The target is the bacillithiol system redox-active protein YtxJ from Acidobacteriota.

Target sequence: MPANFVTIESLDSLDALFDRSFSHPVVIFKHSNSCGISAHVMEQIAGVDHVVNVVVVQTNRDISNAVETRTGHRHQSPQAFVIRNGKAVYHATHYGIDADAIDASLRP

Starting minibinder sequence: SNLDLENMSLKQLERVARELAAEVAVKRAAAGEEDENADDSPKMVESMVAYARRAVKKNGGVPSKRTMRHFRREIREMLAFLAAD

Modelled complex:
């Protein structure tokens, strides 16, 4: 895992991240250990100068499902979001995930 | 090994990937099973096509080996899914 990646390990932590998004943007990345696309995308977004909060889908399906409920975006793997004010202001899946677009969404 | 995929152009790989993704979607719908890890294969393929077009444009009109490997891998995974009972 890249050094700026932090695993989301509980529903309470996910809730806290959405609450934090009212003050500072939050990056959420849904990762699958068994998916070559996820590995490719993770390599590309490791260069984002921001904490990337990761859901590992195979081990945290409940957190993955909660992200779908909170954002309204159907589960895909990989999937990336930037959350502001409790809402996804950036969403992309698979090869559409772009580090420069994430950086742009993080700027005020 | 699948030598046909190794000799296909990017256009041919895109066409095959789209066709297979549609077949995968039909098979999943017919099974009526909920798959917790199921991706939307048509959406995945279109994201890969769009990525490849951007990458080719930046690379002077030539697809990279990495782009070609991504297409071949996804096609092989879809073929394996379609072949499964």
């Amino acid at each position: 895992m890249p050094a700026n990646f932090v695993t989301i390990e509980s529903l309470d932590s996910l809730d806290a991240l959405f609450d934090r998004s009212f003050s500072h943007p939050v990056v959420i990345f849904k990762h699958s250990n068994s998916c070559g696309i996820s590995a490719h995308v993770m390599e590309q977004i490791a260069g984002v100068d921001h904490v990337v909060n990761v859901v590992v889908v195979q081990t945290n399906r409940d957190i993955s499902n909660a992200v779908e409920t909170r954002t309204g975006h159907r589960h895909q793997s990989p999937q990336a979001f930037v959350i502001r004010n409790g809402k996804a202001v950036y969403h992309a899946t698979h090869y559409g995930i772009d580090a420069d677009a994430i950086d742009a969404s993080l700027r005020p | 090994s699948n030598l046909d995929l190794e000799n296909m152009s990017l256009k041919q790989l895109e066409r095959v990937a789209r066709e297979l993704a549609a077949e995968v979607a039909v098979k999943r719908a017919a099974a009526g099973e909920e798959d917790e890890n199921a991706d939307d294969s048509p959406k995945m393929v279109e994201s890969m096509v769009a990525y490849a077009r951007r990458a080719v444009k930046k690379n002077g009109g030539v697809p990279s080996k990495r782009t070609m490997r991504h297409f071949r891998r996804e096609i092989r995974e879809m073929l394996a899914f379609l072949a499964a009972d």

All structures and changes in binding described here are computed predictions, not measurements.

Step 1 swaps M to P at position 44, in the binder's second helix, where the methionine rests against target residues I37 and H94. The swap is predicted to destabilize the complex, so the starting design remains the parent. The variant has no reliable placement on the target. Proline lacks both methionine's reach and a backbone NH, so it probably weakens the packing and the helix together.

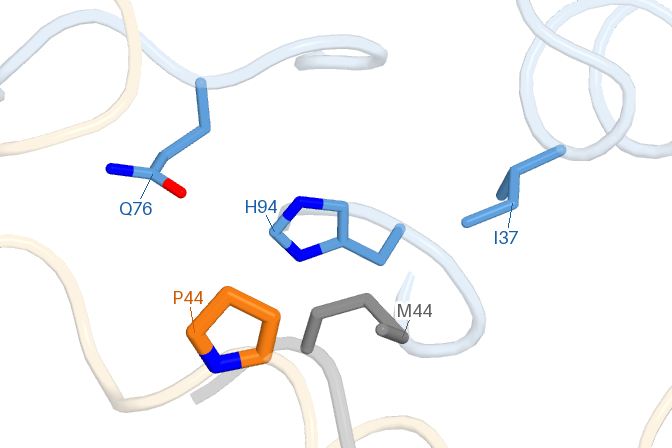
M to P at position 44, overlaid on the parent's pose, with the old side chain gray, the new one orange and target residues I37, Q76 and H94 blue. Here and below, any dashes link polar atoms that lie close in one sampled model; the discussion ignores those that don't recur across predictions.

Step 2 pairs M to L at position 44 with E to F at position 74, in the third helix. Both old residues touch target I37, and M44 also meets target H94. Predicted binding is reduced, and neither swap is kept. No dependable pose emerges. Branched leucine may fit less well than flexible methionine, though the phenylalanine could equally be responsible.

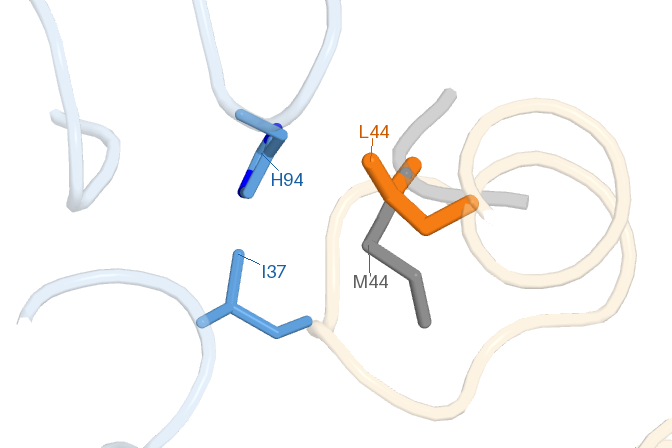
M to L at position 44, beside target I37 and H94.

Step 3 changes D to Q at loop position 39 and R to Y at position 54, in the second helix. D39 hydrogen bonds to the target's H94 and S77 backbone, while R54 only grazes target Y95. The pair is predicted to be harmful and is dropped. With the binder's placement uncertain, the contacts cannot show which swap matters.

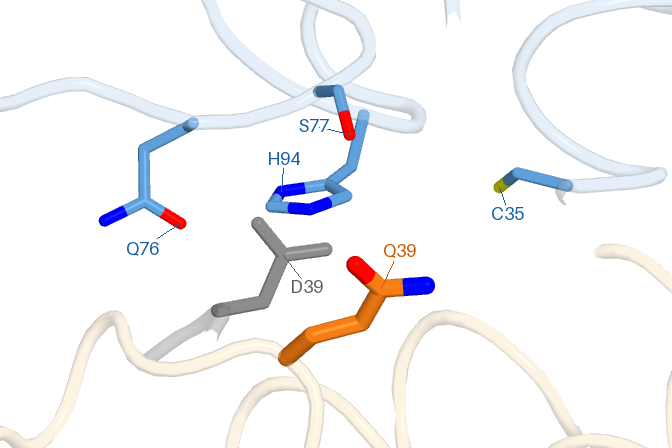
D to Q at position 39, near target C35, Q76, S77 and H94.

Step 4 swaps D to T at position 39 alone, replacing the same aspartate that bonds to target H94 and S77. Predicted binding is greatly improved, and this variant becomes the parent. T39 lies against target I37, and the binder shifts: M44 now reaches target Y95, and Y51 meets target H40 and Q44. Binder D40 and S47 lose their hydrogen bonds to target Q76 and Y95, respectively, and E74 eases off target I37. Threonine's methyl group suits a nonpolar neighbor, but much of the gain may come from the new pose.

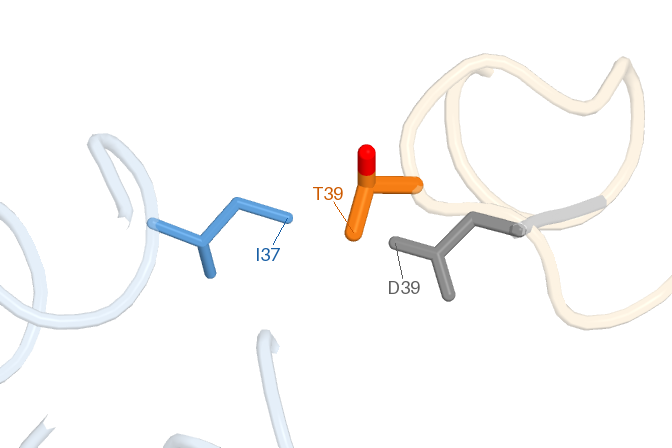
D to T at position 39, by target I37, with the old binder overlaid on the new pose.

Step 5 changes M to V at position 48, a second-helix residue that leans on target Y95. This is predicted to be strongly deleterious, and the parent stays. The variant finds no convincing pose. Valine is shorter and less favorable in a helix, so it probably cannot support the tyrosine ring as methionine does.

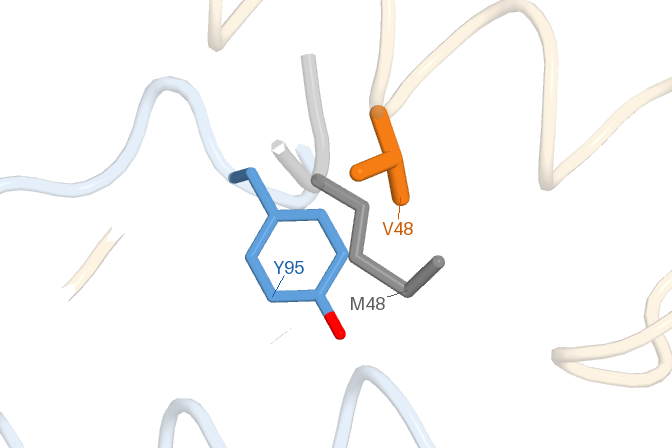
M to V at position 48, next to target Y95.

Step 6 makes two third-helix swaps, T to G at position 67 and R to Y at position 73. T67 brushes target H40, and R73 lies over target G36. Together they are predicted to be roughly neutral, and they are not carried forward. G67 and Y73 make only glancing contact with those same residues. Threonine had little contact to lose, which may partly explain the tolerance.

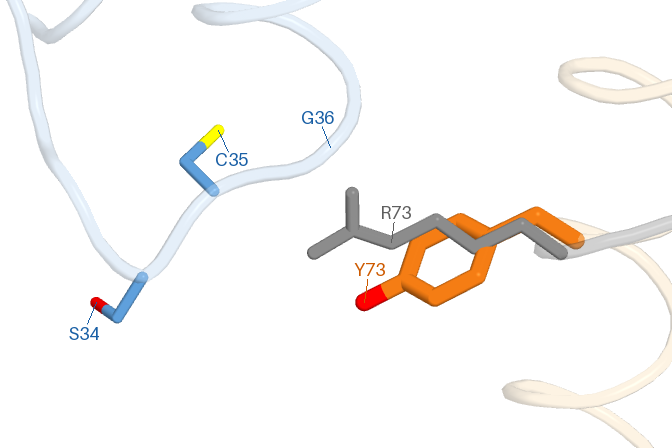
R to Y at position 73, near target S34, C35 and G36.

Step 7 swaps M to R at position 48, again replacing the methionine against target Y95. The change is predicted to destabilize the complex severely and is discarded. No trustworthy pose is found. Arginine has ample length, so the likely problem is placing a charge where nonpolar packing is needed.

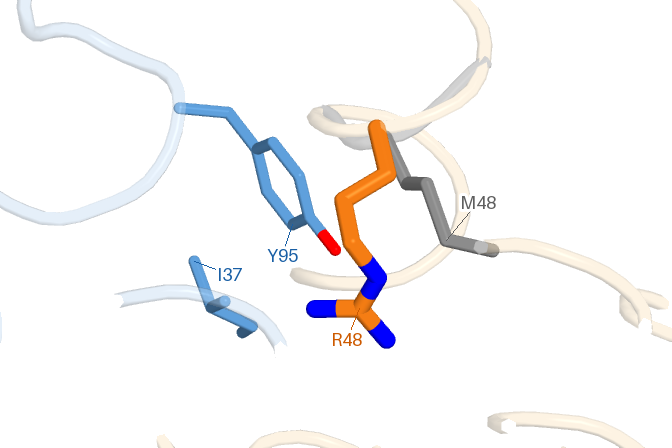
M to R at position 48, overlaid on the parent's pose, with target I37 and Y95.

Step 8 combines T to D at position 39, S to E at position 47 and T to L at position 67. T39 contacts target I37, S47 in the second helix sits against target Y95, and T67 skims target H40. The combination is predicted to be beneficial and becomes the parent. D39 stays on I37, E47 and L67 touch their target neighbors only lightly, and binder Y51 gains a hydrogen bond to target H40. That bond may explain the gain, though no single swap can be credited. Aspartate returns without its original bonds, suggesting that the shifted pose does not require threonine.

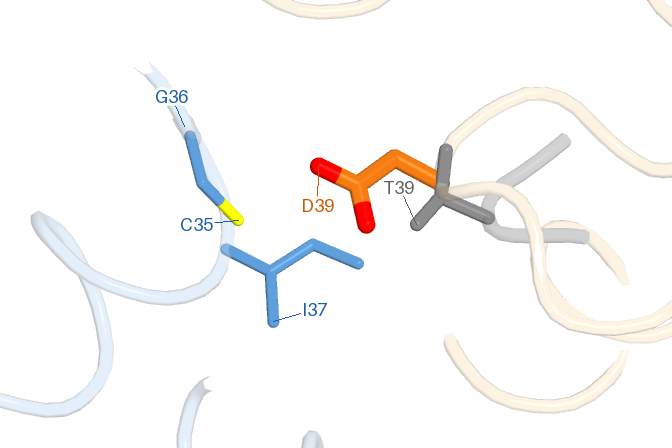
T to D at position 39, alongside target C35, G36 and I37.

Step 9 changes Y to F at position 51 and R to K at positions 54 and 73. Y51, in the second helix, contacts target H40 and Y95 and hydrogen bonds to H40. R54 bonds to the backbone of target Y95, and R73 covers target G36. Predicted binding is sharply reduced, so the parent stands. Although the swaps are conservative, the variant cannot be placed with confidence. Phenylalanine's missing hydroxyl is a plausible cause, but the shorter lysines may contribute.

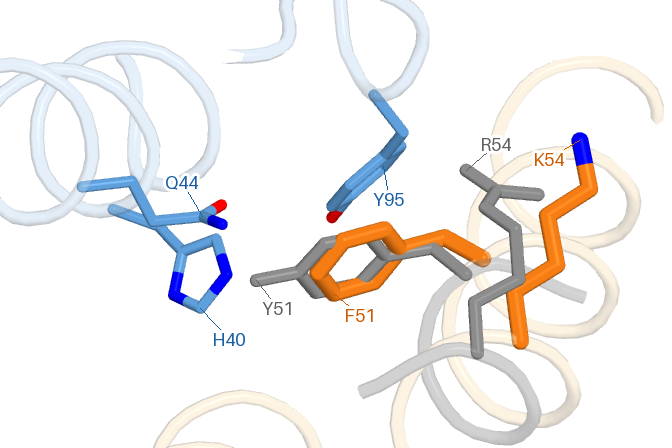
Y to F at position 51 and R to K at position 54, with target H40, Q44 and Y95.

Step 10 swaps E to S at position 47, R to K at position 54 and R to P at position 73. E47 grazes target Y95, R54 bonds to that residue's backbone, and R73 rests on target G36. The set is predicted to be very harmful and is not kept. Neither K54 nor P73 holds a lasting contact, and binder R66 stops packing against target E43. Proline may distort the third helix, adding to the loss of the arginine contacts.

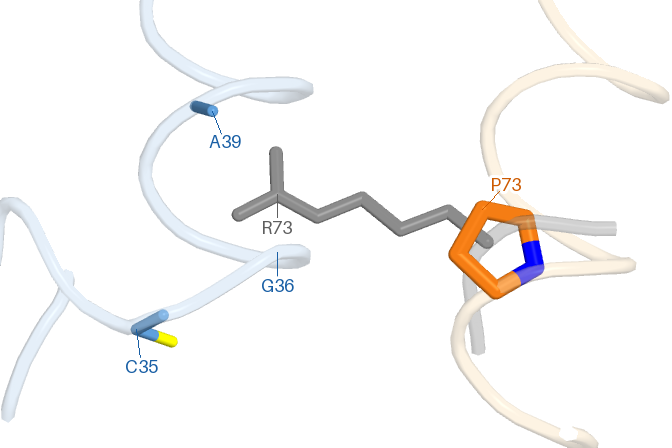
R to P at position 73, near target C35, G36 and A39.

Step 11 changes only R to M at position 73, the residue over target G36. The swap is predicted to be deleterious, and arginine stays. M73 still covers G36 and binder D39 gains a hydrogen bond to the G36 backbone, but binder H70 loses its packing against target I37. That loss may outweigh the new bond, though the contacts give no clear explanation.

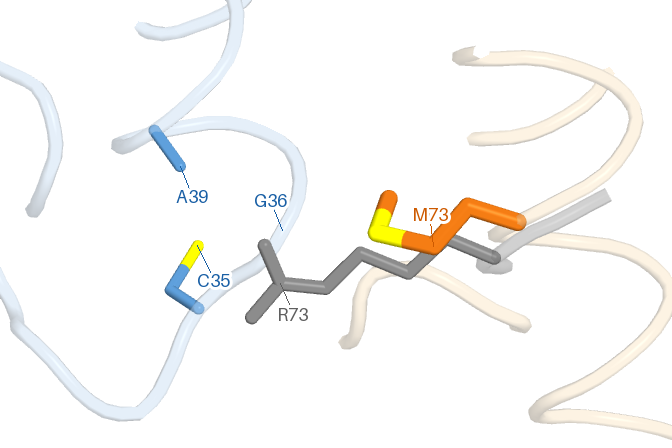
R to M at position 73, beside target C35, G36 and A39.

Step 12 pairs D to W at position 39 with K to H at position 58. D39 touches target I37, and K58, in the second helix, forms a salt bridge with target D100. Predicted binding is reduced, leaving the parent in place. W39 keeps the I37 contact, whereas H58 has no stable partner. Histidine is shorter than lysine and mostly uncharged, so the lost bridge is a likely cause, although tryptophan's bulk cannot be excluded.

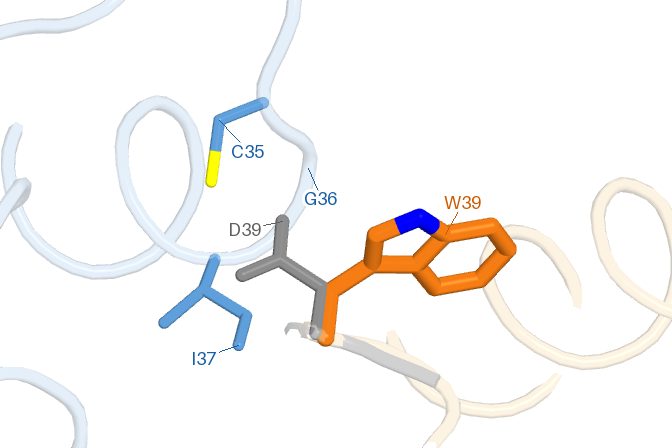
D to W at position 39, next to target C35, G36 and I37.

Step 13 swaps D to P at position 39 and E to Q at position 74. D39 lies against target I37, while E74 only brushes target G36 and I37. Predicted binding is essentially unchanged, and the parent is retained. P39 maintains the packing, and Q74 remains at the fringe of target G36, I37 and now Y95. The loop apparently accommodates proline more readily than the helices do.

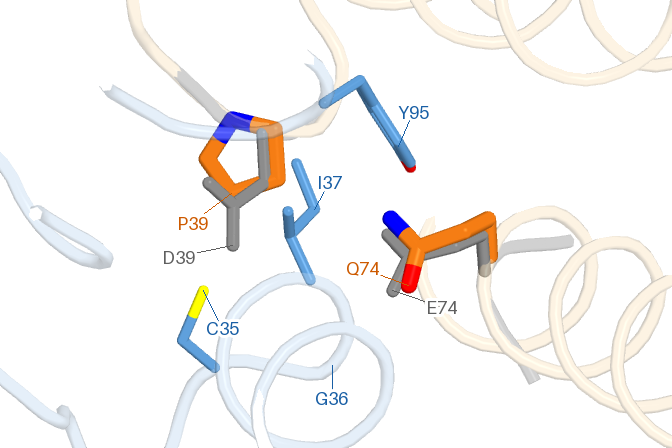
D to P at position 39 and E to Q at position 74, with target C35, G36, I37 and Y95.

Step 14 changes M to S at position 44, where methionine now spans target I37, H94 and Y95. This is predicted to destabilize the complex greatly, so it is dropped. S44 makes no consistent contact, binder D39 leaves target I37, and binder R54 loses its bond to the Y95 backbone. Small, polar serine probably leaves a gap that loosens the surrounding interface.

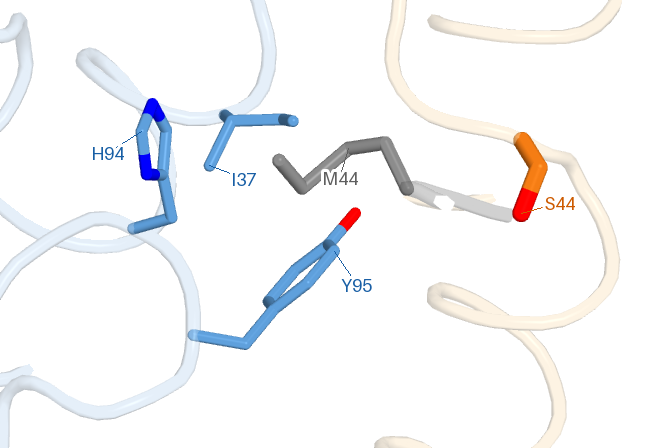
M to S at position 44, facing target I37, H94 and Y95.

Step 15 combines K to Q at position 58, L to Y at position 67 and R to V at position 69. K58 pairs with target D100, while L67 and R69, in the third helix, lightly touch target H40 and E43, respectively. Predicted binding is much reduced, and none of the swaps is kept. Q58 and V69 make no steady contact. Y67 settles against target H40 and Y95, binder D39 bonds to the target backbone at G36 and I37, and binder E47 presses on Y95. However, binder Y51 loses its hold on H40, and M44 leaves Y95. The new tyrosine may displace better contacts than it makes, compounding the lost salt bridge.

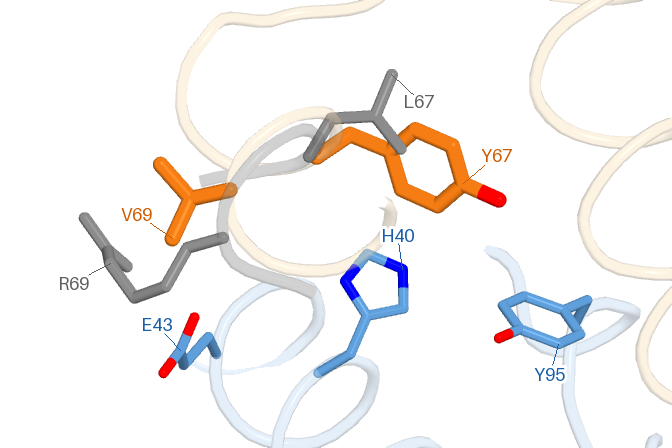
L to Y at position 67 and R to V at position 69, with target H40, E43 and Y95.

Step 16 swaps E to W at position 47 and E to Y at position 74. E47 makes marginal contact with target Y95, as E74 does with target G36 and I37. The pair is predicted to stabilize the complex and becomes the parent. W47 lies against target H94 and Y95, and Y74 against I37. Binder E77 gains a hydrogen bond to the G36 backbone, while R54 loses its bond to Y95. The aromatic rings probably cover surface that the glutamates left open, though their separate shares are unknown.

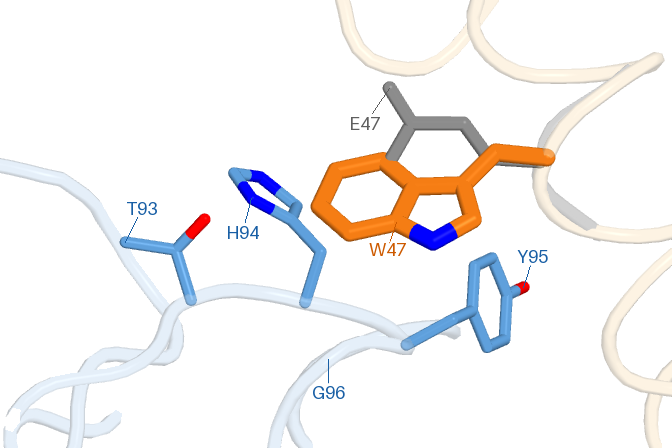
E to W at position 47, alongside target T93, H94, Y95 and G96.

Step 17 changes D to L at position 39 and R to L at position 73. In this parent, D39 touches target I37 and hydrogen bonds to target H94, and R73 still covers target G36. The swaps are predicted to be highly deleterious and are discarded. No reliable pose results. Leucine's side chain cannot make aspartate's bond, and it may also be a poor substitute at position 73, as methionine is.

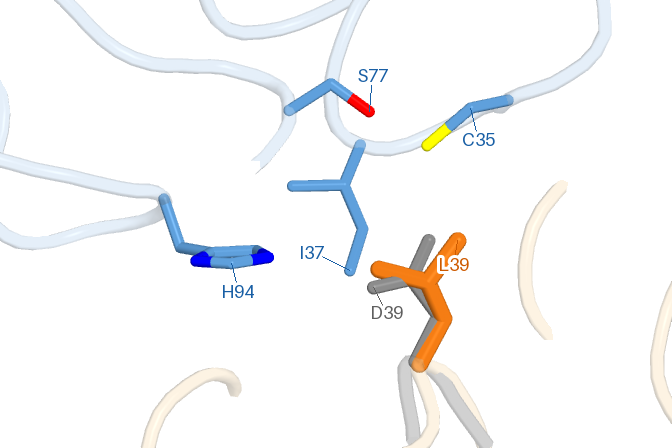
D to L at position 39, overlaid on the parent's pose, with target C35, I37, S77 and H94.

Step 18 swaps Y to F at position 51, R to M at position 66 and R to N at position 73. Y51 bonds to target H40 and touches Y95, and R73 meets target G36. R66, in the third helix, lies along target H40 and E43, forming a salt bridge with E43 and a hydrogen bond with Q44. The set is predicted to be severely harmful, and the parent stays. The pose becomes uncertain. Removing both the hydroxyl and the charge near H40 may be the cause, but no swap is isolated.

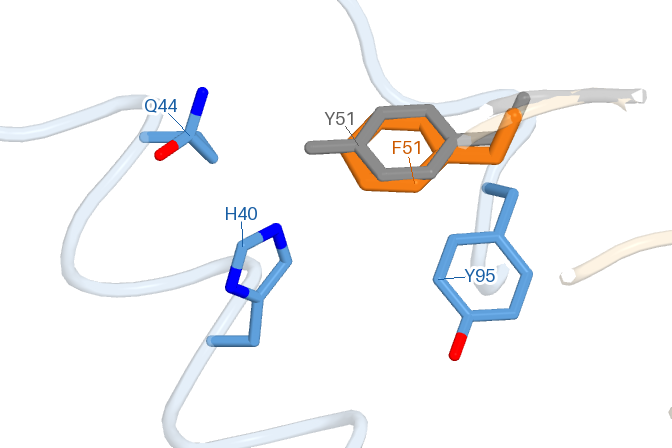
Y to F at position 51, overlaid on the parent's pose, with target H40, Q44 and Y95.

The best design overall comes from step 16. It differs from the start by S to W at position 47, T to L at position 67 and E to Y at position 74. Its predicted binding is far better than the start's, and its interface is modelled with confidence.

Final sequence: SNLDLENMSLKQLERVARELAAEVAVKRAAAGEEDENADDSPKMVEWMVAYARRAVKKNGGVPSKRLMRHFRRYIREMLAFLAAD

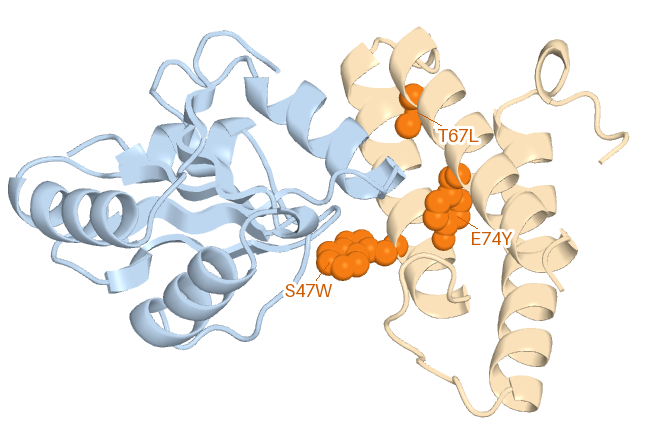
The whole final complex, with the target pale blue, the binder pale orange and side chains that differ from the start as orange spheres.

The predictions favor a binder that covers target I37, H94 and Y95 with nonpolar and aromatic side chains. Methionines at binder positions 44 and 48 have the clearest support, from single swaps. W47 and Y74, favored as a pair, extend that cover, and binder H70 touches target I37, H40 and Y95.

Around this patch, the predictions favor matched polar partners: binder Y51 with its hydroxyl for target H40, K58 for target D100, and R66 for target E43 and Q44, although these are tested only in combined swaps. Arginine is preferred to methionine at position 73, over target G36. Loop position 39 depends on context, with threonine, aspartate and proline each able to sit against target I37.

The changes to avoid are proline in the contacting helices, short or charged replacements for the methionines and, more tentatively, a bulky ring at position 67 that competes with binder Y51 for target H40.